The starting design is an antibody Fv modelled against a Streptomyces cupin. Its heavy chain (HC) and light chain (LC) are each numbered sequentially.

Target: MFRLLRSTGTPSSPTGSRELCAWRGEIPAGTRAPAHTVNREEIFHLLSGELLITLEGTTHRVTAGDTVIINPGATLAVENPATEVAVSWVTTSRGLEATLADGTRVVPPWAN

Starting Fv: VH: EVTLKESGPALVKPTQTLTLTCTFSGFDMKKEPFEAGWIRQPPGKALEWLANIDHNDLKDYNPSLKNRLTISKDTSKNQVVLTMTNMDPVDTATYYCARIKLIGFYVWGQGTMVTVSS VL: DIQMTQSPSSLSASVGDRVTITCLASEDVQFYLAWYQQKPGKAPKLLIYAINNLGSGVPSRFSGSGSGTDYTLTISSLQPEDFATYYCQQSITKSWTFGGGTKVEIK

This is the structural model for those sequences.
């Protein structure tokens, strides 16, 4: 039996998924997240708004409809310089951890 | 062990400029990346963020106070400096500096009380 | 700016009680959510970082949870030394903001 699951503005792991996590992420206007690496591949699809995404030192302007693939270990930084929220759909495998430049490890509960 | 200590005048007259210095001990700003911030707390009130700086001179300010604040660093003295212009009695507060790590204010100074009165 | 609304503003509880403090953000703050404990006359202390990670030396009776805009600090069994004011704080944007604080008093 298929189920279509939707997150409505709050990150959460989909019910019934065993290997993958997916959630709707909202990136507030003025976001400047610190550069980090992740231990899992991420697929990031922008649904609305715009972002500046720096991958491995190169900055890309990302707009609605664009898809970004982040390989494990790649350095990623995300900024929303616009005045509106950016909305994305994110997919990764369970067990995602982020490592900040200062060595701080972050384990998002919605991806575990 | 890294510790921070705030210093500066305890009493300031209205319209004067406040300069506060945060001195790091157990840390060498010339050798290590760092981030630091300033936070204030009026007596009996909530914490209010003022400004952040990192080792690359990336600076962010509380937008409601941006025109009055300047944050800088002096790595030769192991210091972060906050300047706040046009002081008013409502700015009376305890001022803290803090080291940023773990995406938060990881280590705080003891704070310094600044009173603004005639 | 992202507004951080804490509730309750104050509470009284007995030693051994389970205490829950809520922090509501006006926008999604993801994992960029920290909690601080401040005892009277002292500087704040980082209690929890990145939603649910305990700061250095923080007892295991403290825990954090939440996602999106809704976050919770829980003290599973309140102790006399937990008399303090607790603040949440977001660090996702260039403008960091604190909640208004929750004062916890021991009966």
């Amino acid at each position: 039996m298929f189920r279509l699951l939707r997150s409505t503005g709050t990150p959460s792991s989909p019910t019934g998924s065993r290997e993958l996590c997916a959630w709707r992420g909202e990136i507030p206007a003025g976001t400047r997240a610190p550069a980090h690496t992740v231990n899992r591949e991420e697929i990031f699809h922008l649904l609305s708004g715009e972002l500046l995404i720096t991958l491995e030192g190169t900055t890309h302007r990302v707009t609605a409809g664009d898809t970004v693939i982040i390989n494990p270990g790649a350095t990623l930084a995300v900024e929303n310089p616009a005045t509106e929220v950016a909305v994305s759909w994110v997919t990764t495998s369970r067990g995602l951890e982020a490592t900040l430049a200062d060595g701080t490890r972050v384990v998002p509960p919605w991806a575990n | 062990e890294v510790t921070l200590k705030e210093s500066g005048p305890a009493l300031v007259k209205p319209t004067q400029t406040l300069t506060l210095t945060c001195t790091f001990s157990g840390f060498d700003m010339k050798k290590e990346p760092f981030e630091a911030g300033w936070i204030r707390q009026p007596p009996g009130k909530a914490l209010e963020w003022l400004a952040n700086i990192d080792h690359n001179d990336l600076k962010d300010y509380n937008p409601s106070l941006k025109n009055r604040l300047t944050i800088s660093k002096d790595t030769s003295k192991n210091q972060v400096v906050l300047t706040m212009t046009n002081m008013d009695p409502v700015d009376t507060a305890t001022y803290y500096c803090a080291r940023i790590k773990l995406i938060g204010f990881y280590v705080w100074g003891q704070g310094t009380m600044v009173t603004v009165s005639s | 700016d992202i507004q951080m609304t804490q509730s309750p503003s104050s509470l009284s509880a007995s030693v051994g009680d389970r205490v829950t403090i809520t922090c509501l953000a006006s926008e999604d703050v993801q994992f960029y959510l920290a909690w601080y404990q401040q005892k009277p006359g002292k500087a704040p202390k980082l209690l929890i970082y990145a939603i649910n990670n305990l700061g250095s030396g923080v007892p295991s009776r403290f825990s954090g949870s939440g996602s999106g805009t809704d976050y919770t600090l829980t003290i599973s069994s309140l102790q006399p030394e937990d008399f303090a004011t607790y603040y949440c704080q977001q660090s996702i944007t260039k403008s960091w903001t604190f909640g208004g604080g929750t004062k916890v008093e021991i009966k």

The Fv straddles two stretches of the target, E26 to P34 and L100 to W110. LC CDR3 runs along the first, making backbone hydrogen bonds to target G30 and R32, while HC CDR2 meets the side chain of that arginine. HC CDR3 and LC CDR2 rest on the second stretch, and LC CDR1 bridges the two. Nothing here is measured in a lab: the structures and the effect of every swap are computed predictions. Each mutant is built on, and compared with, the best design so far, the incumbent.

## HC D60Y with LC Y32F

HC D60 forms a salt bridge with target R32, and LC Y32 lies against target A33 and P34. Swapping them for tyrosine and phenylalanine is predicted to be harmful. No reliable pose emerges. Losing the charge pair is a plausible cause, but the missing LC hydroxyl could also matter.

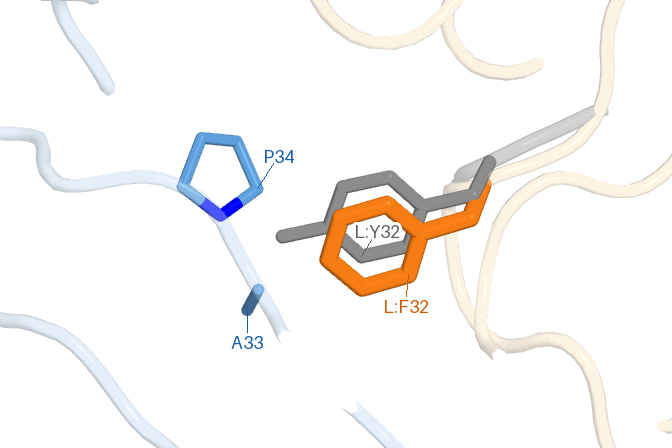
LC Y32F beside target A33 and P34, with the old side chain gray, the new one orange and target residues blue. The close-ups each come from a single predicted structure, whose polar contacts are dashed; the text goes by what most predictions agree on, which may be fewer bonds.

## LC D28N with LC F31S

LC D28, which touches target E26, becomes asparagine, and LC F31, which covers target V106, P108 and W110, becomes serine. The predicted effect is negative, and the Fv's placement is uncertain. Serine probably suits that nonpolar patch poorly, though neither swap is tested alone.

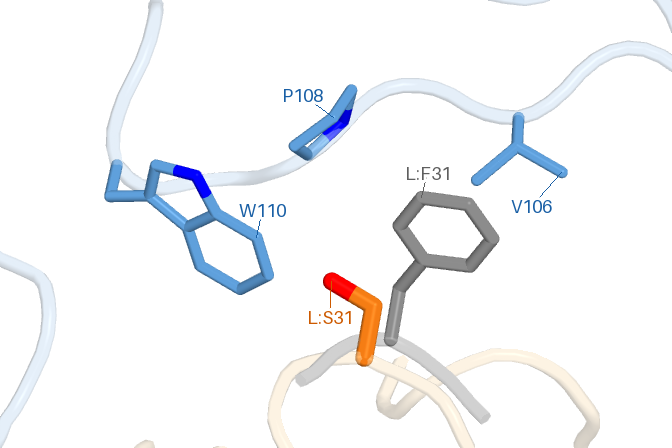
LC F31S laid onto the incumbent's pose, with target V106, P108 and W110.

## LC D28E with LC I92D

This mutant lengthens the acid beside target E26 and puts aspartate in place of LC I92, which contacts target P28 and T31 and pairs its backbone with target R32. The pair is predicted to weaken binding. Without a trustworthy pose, the cost of burying a charge at LC 92 is only a likely explanation.

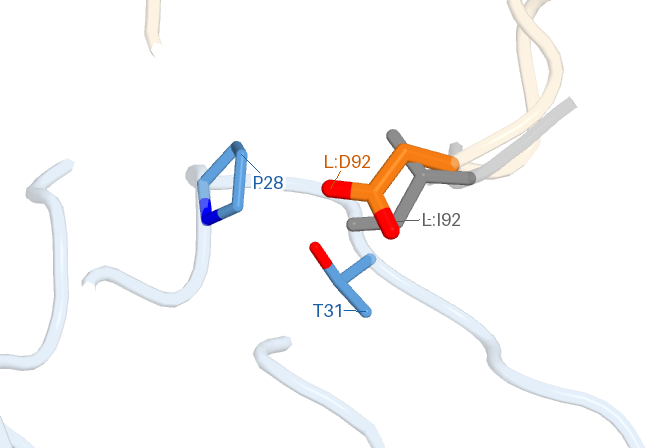
LC I92D superposed on the incumbent's pose, near target P28 and T31.

## LC T93E

LC T93 sits against target G30 and T31. Glutamate here is predicted to be damaging, and the complex has no well-defined arrangement. A longer, charged side chain may be hard to accommodate so close to the target's loop.

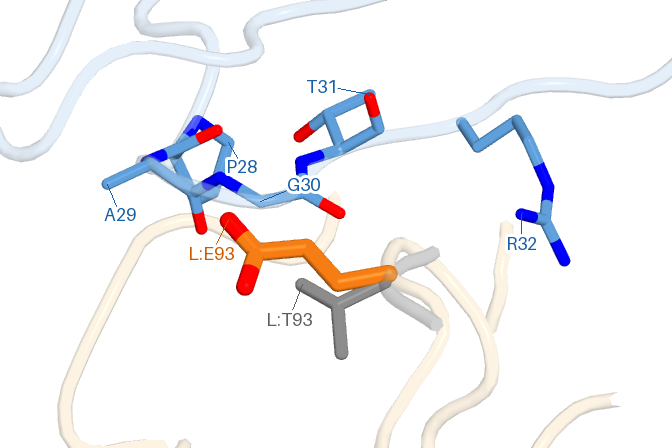
LC T93E laid onto the incumbent's pose, along target P28 to R32.

## HC L58E with HC I103L

HC L58 leans on target R32, and HC I103 on target L100. Changing them to glutamate and leucine is predicted to be helpful, and this mutant becomes the incumbent. HC E58 only grazes the arginine, whereas HC L103 reaches target P34 as well as L100. That suggests better hydrophobic packing, although the two contributions cannot be separated.

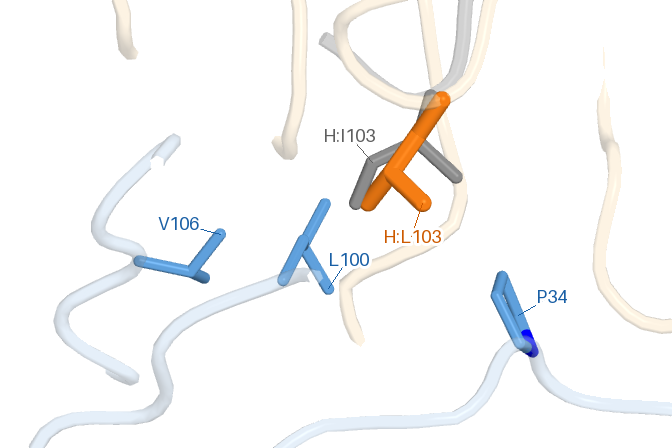
HC I103L among target P34, L100 and V106.

## LC K94E

LC K94 makes a backbone hydrogen bond to target G30 and rests on target R32, bringing two positive charges together. Reversing its charge is predicted to be harmless but no improvement, so the incumbent stays. Glutamate keeps the backbone bond and gains a salt bridge to the arginine. Perhaps the cost of desolvating that pair cancels its benefit.

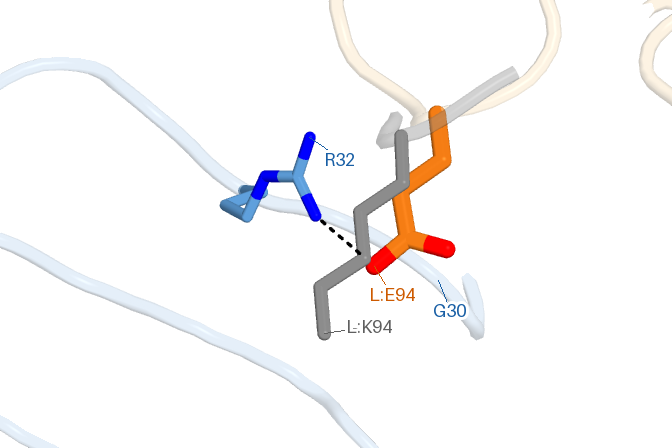
LC K94E with target G30 and R32.

## HC L102S

HC L102 touches target T104 and hydrogen-bonds through its backbone to target D102. Serine is predicted to strengthen binding and is carried forward. It preserves both contacts and adds a hydrogen bond to target T104, so a small hydroxyl side chain seems a better match for this polar spot.

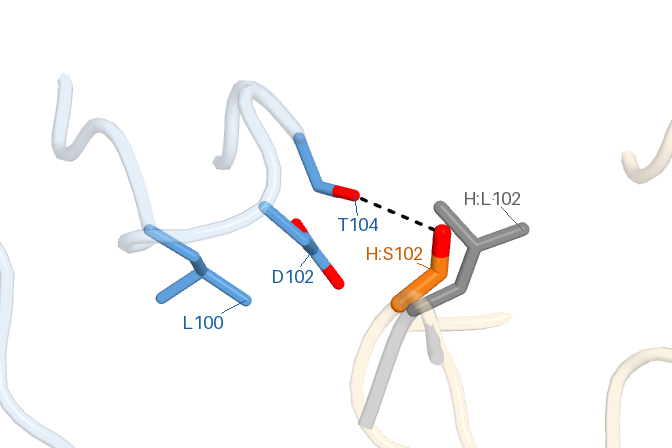
HC L102S near target L100, D102 and T104.

## LC N52R

LC N52 just brushes target V107 and P109. With arginine, the predicted effect is negative. The new residue hydrogen-bonds to the backbone of target V107 and lies against P109, but LC F31 loses target P108. The gain at the edge may disturb neighbouring packing, though these contacts do not fully explain the result.

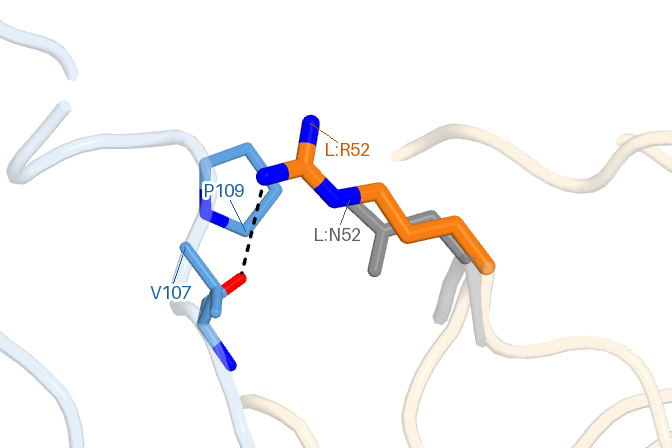
LC N52R beside target V107 and P109.

## LC Y32R with LC I92D

Arginine replaces the LC tyrosine on target A33 and P34, and aspartate replaces the LC isoleucine on target P28 and T31. Together they are predicted to be severely damaging. No dependable pose remains, presumably because two charges now face surfaces that a ring and a hydrocarbon side chain cover in the incumbent.

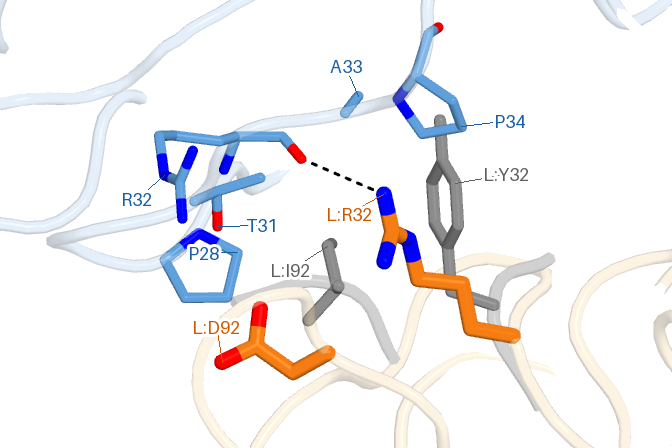
LC I92D and LC Y32R with target P28 and T31 to P34.

## LC Y49L

LC Y49, a framework residue, contacts target T104. Leucine is predicted to be tolerated, with no net gain, and is not kept. It makes no consistent target contact, and packing loosens at target L100, T104 and P108. New hydrogen bonds, from HC S102 to target D102 and from LC N53 to the backbone of target R105, may compensate.

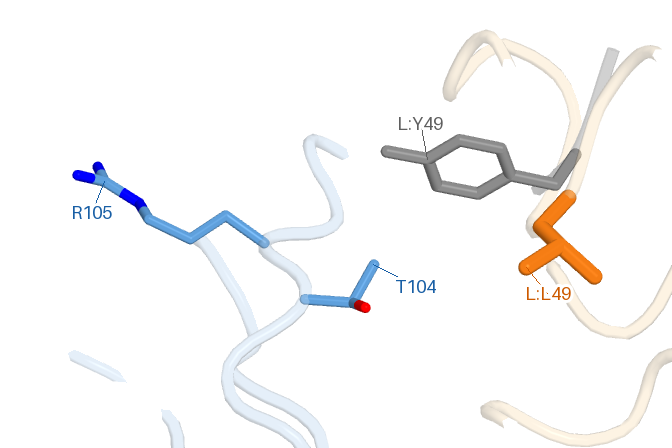
LC Y49L near target T104 and R105.

## LC D28I with LC Y32W

LC D28, next to target E26, becomes isoleucine, while LC Y32, on target A33 and P34, becomes tryptophan. This is predicted to weaken binding greatly, and the Fv cannot be placed with confidence. The indole may be too bulky, or isoleucine may dislike its polar surroundings.

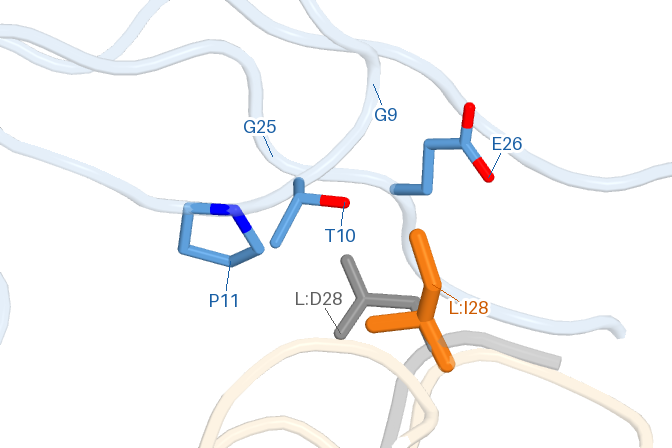
LC D28I with target G9 to P11, G25 and E26.

## LC I92N with LC T93S

LC I92 covers target P28 and T31, and its neighbour LC T93 touches target G30. With asparagine and serine in their places, the predicted effect is strongly negative. The pose is unresolved. Both swaps remove nonpolar surface, which may be what steadies this loop for backbone pairing with the target.

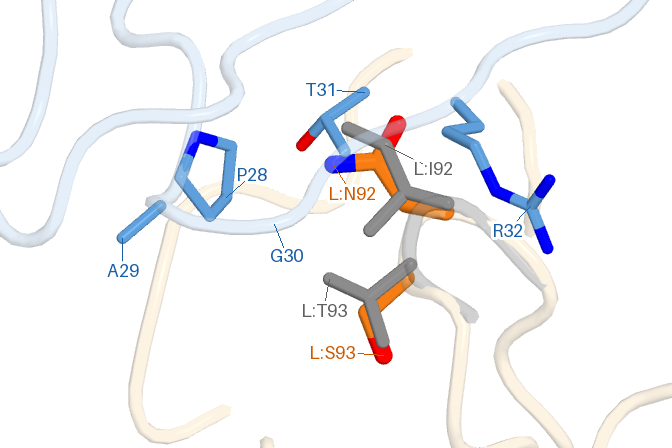
LC I92N and LC T93S along target P28 to R32.

## LC K94L

Besides its contacts with target G30 and R32, LC K94 can form a salt bridge with target E79. Leucine is predicted to be harmful. It still rests on the arginine, but the salt bridge and backbone bond are gone, and LC F31 slips off target P108. Since the tolerated glutamate keeps the backbone bond, that loss probably matters more than the loss of positive charge.

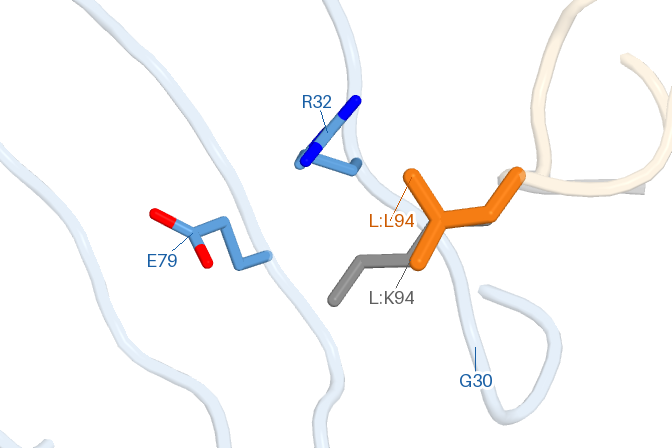
LC K94L with target G30, R32 and E79.

## HC S102P with LC Y49L

Proline replaces HC S102, which hydrogen-bonds to target D102 and T104, and leucine replaces LC Y49, also on target T104. The combination is predicted to be damaging. Proline touches target L100 and D102 but makes neither hydrogen bond, and leucine scarcely reaches the threonine. LC Y49L is neutral alone, so suspicion falls on proline, which has no backbone NH or hydroxyl to offer.

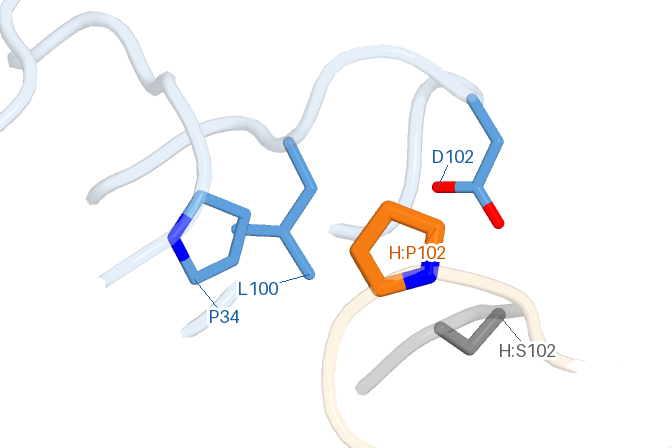
HC S102P near target P34, L100 and D102, with the incumbent laid onto the mutant's pose.

## LC F31M with LC Y32V

The adjacent rings of LC F31, on target V106, P108 and W110, and LC Y32, on target A33 and P34, give way to methionine and valine. This mutant is predicted to weaken binding. Methionine holds its patch and adds target P109, but valine finds no lasting contact, and LC A50 and I51 lose their packing. Those losses apparently outweigh several gains elsewhere, including LC I92 reaching target A33.

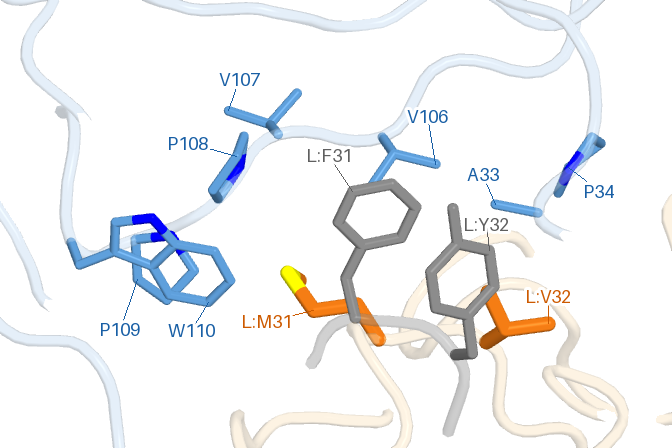
LC F31M and LC Y32V with target A33, P34 and V106 to W110.

## HC K101Y

HC K101 lies against target D102. A swap to tyrosine is predicted to be very harmful and leaves no convincing pose. A flexible, positive side chain plausibly suits this acidic neighbour better than a bulky ring, even though the lysine shows no salt bridge.

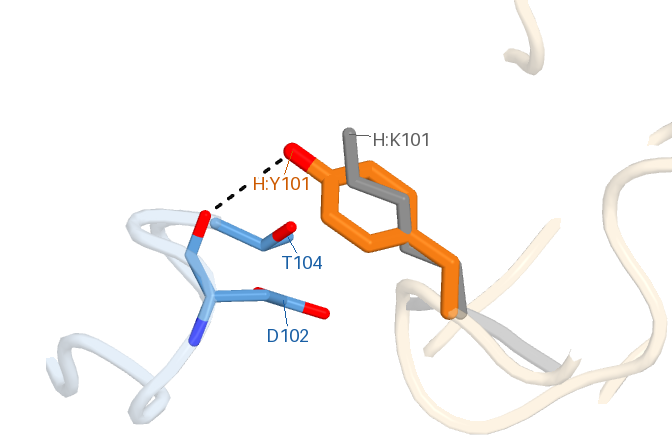
HC K101Y beside target D102 and T104.

## HC L103K with LC D28A

HC L103, against target P34 and L100, becomes lysine, and LC D28, by target E26, becomes alanine. The predicted effect is sharply negative, with no secure placement to inspect. Pushing a charge into a hydrophobic contact is an obvious suspect, but trimming the aspartate may contribute.

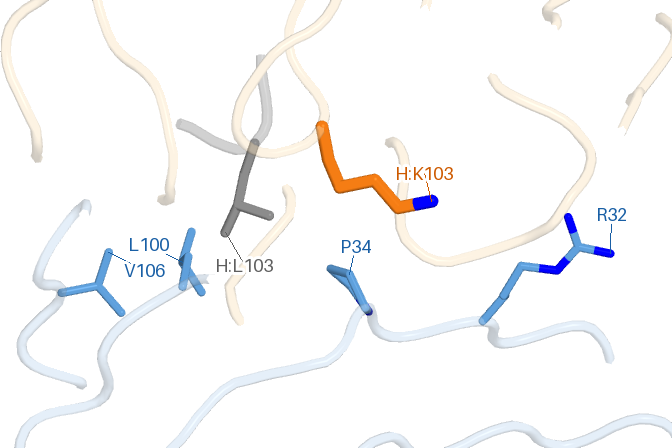
HC L103K among target R32, P34, L100 and V106.

## LC F31V with LC K94T

Valine replaces LC F31 on target V106, P108 and W110, and threonine replaces LC K94 by target G30, R32 and E79. The pair is predicted to be highly advantageous and gives the new incumbent. Valine retains the ring's partners. Threonine gives up the salt bridge to target E79 but keeps the backbone bond to G30 and the packing on R32, now without repulsion. Compact, beta-branched side chains may fit both sites more easily, though neither swap can be credited alone.

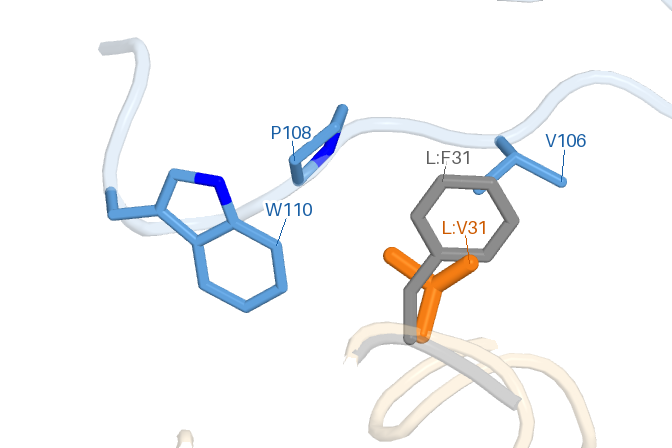
LC F31V against target V106, P108 and W110.

## The best design and what the target favors

The top-ranked design carries HC L58E, L102S and I103L with LC F31V and K94T. It is predicted to bind far better than the start, and its interface is modelled with confidence.

Final Fv: VH: EVTLKESGPALVKPTQTLTLTCTFSGFDMKKEPFEAGWIRQPPGKALEWLANIDHNDEKDYNPSLKNRLTISKDTSKNQVVLTMTNMDPVDTATYYCARIKSLGFYVWGQGTMVTVSS VL: DIQMTQSPSSLSASVGDRVTITCLASEDVQVYLAWYQQKPGKAPKLLIYAINNLGSGVPSRFSGSGSGTDYTLTISSLQPEDFATYYCQQSITTSWTFGGGTKVEIK

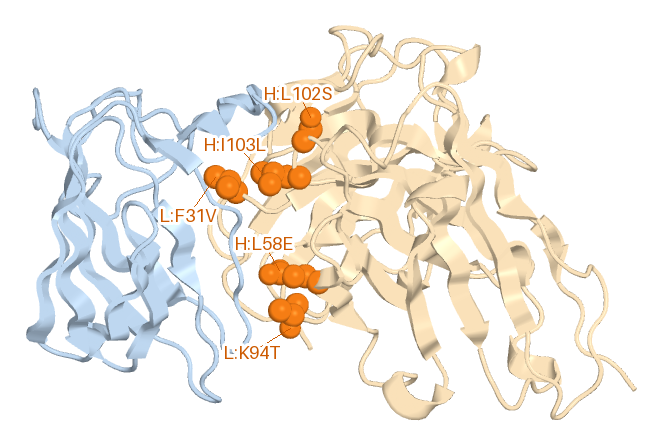
The whole final complex, with the target pale blue, the Fv pale orange and side chains that differ from the start as orange spheres.

Along target P28 to P34, the predictions favor an LC CDR3 that keeps its backbone bonds to G30 and R32, with hydrophobic isoleucine at LC 92 and compact threonines at LC 93 and 94. They also favor keeping LC Y32 over target A33 and P34, and the acid of HC D60 opposite target R32, although the evidence for these two and for LC 92 comes from paired swaps.

Along target L100 to W110, the preference is for lysine at HC 101, a small hydrogen-bonding residue at HC 102, leucine at HC 103, and a nonpolar side chain at LC 31, which need not be aromatic.

The predictions argue against charges at LC 92, LC 93 or HC 103, a bulky ring at HC 101, proline at HC 102, arginine at LC 52 and leucine at LC 94. Every mutant that changes LC D28 fares worse, but always alongside another swap, so its role stays open. An extra salt bridge or hydrogen bond does not guarantee a gain: the favored designs match each patch's polarity while preserving the backbone pairing and hydrophobic packing around it.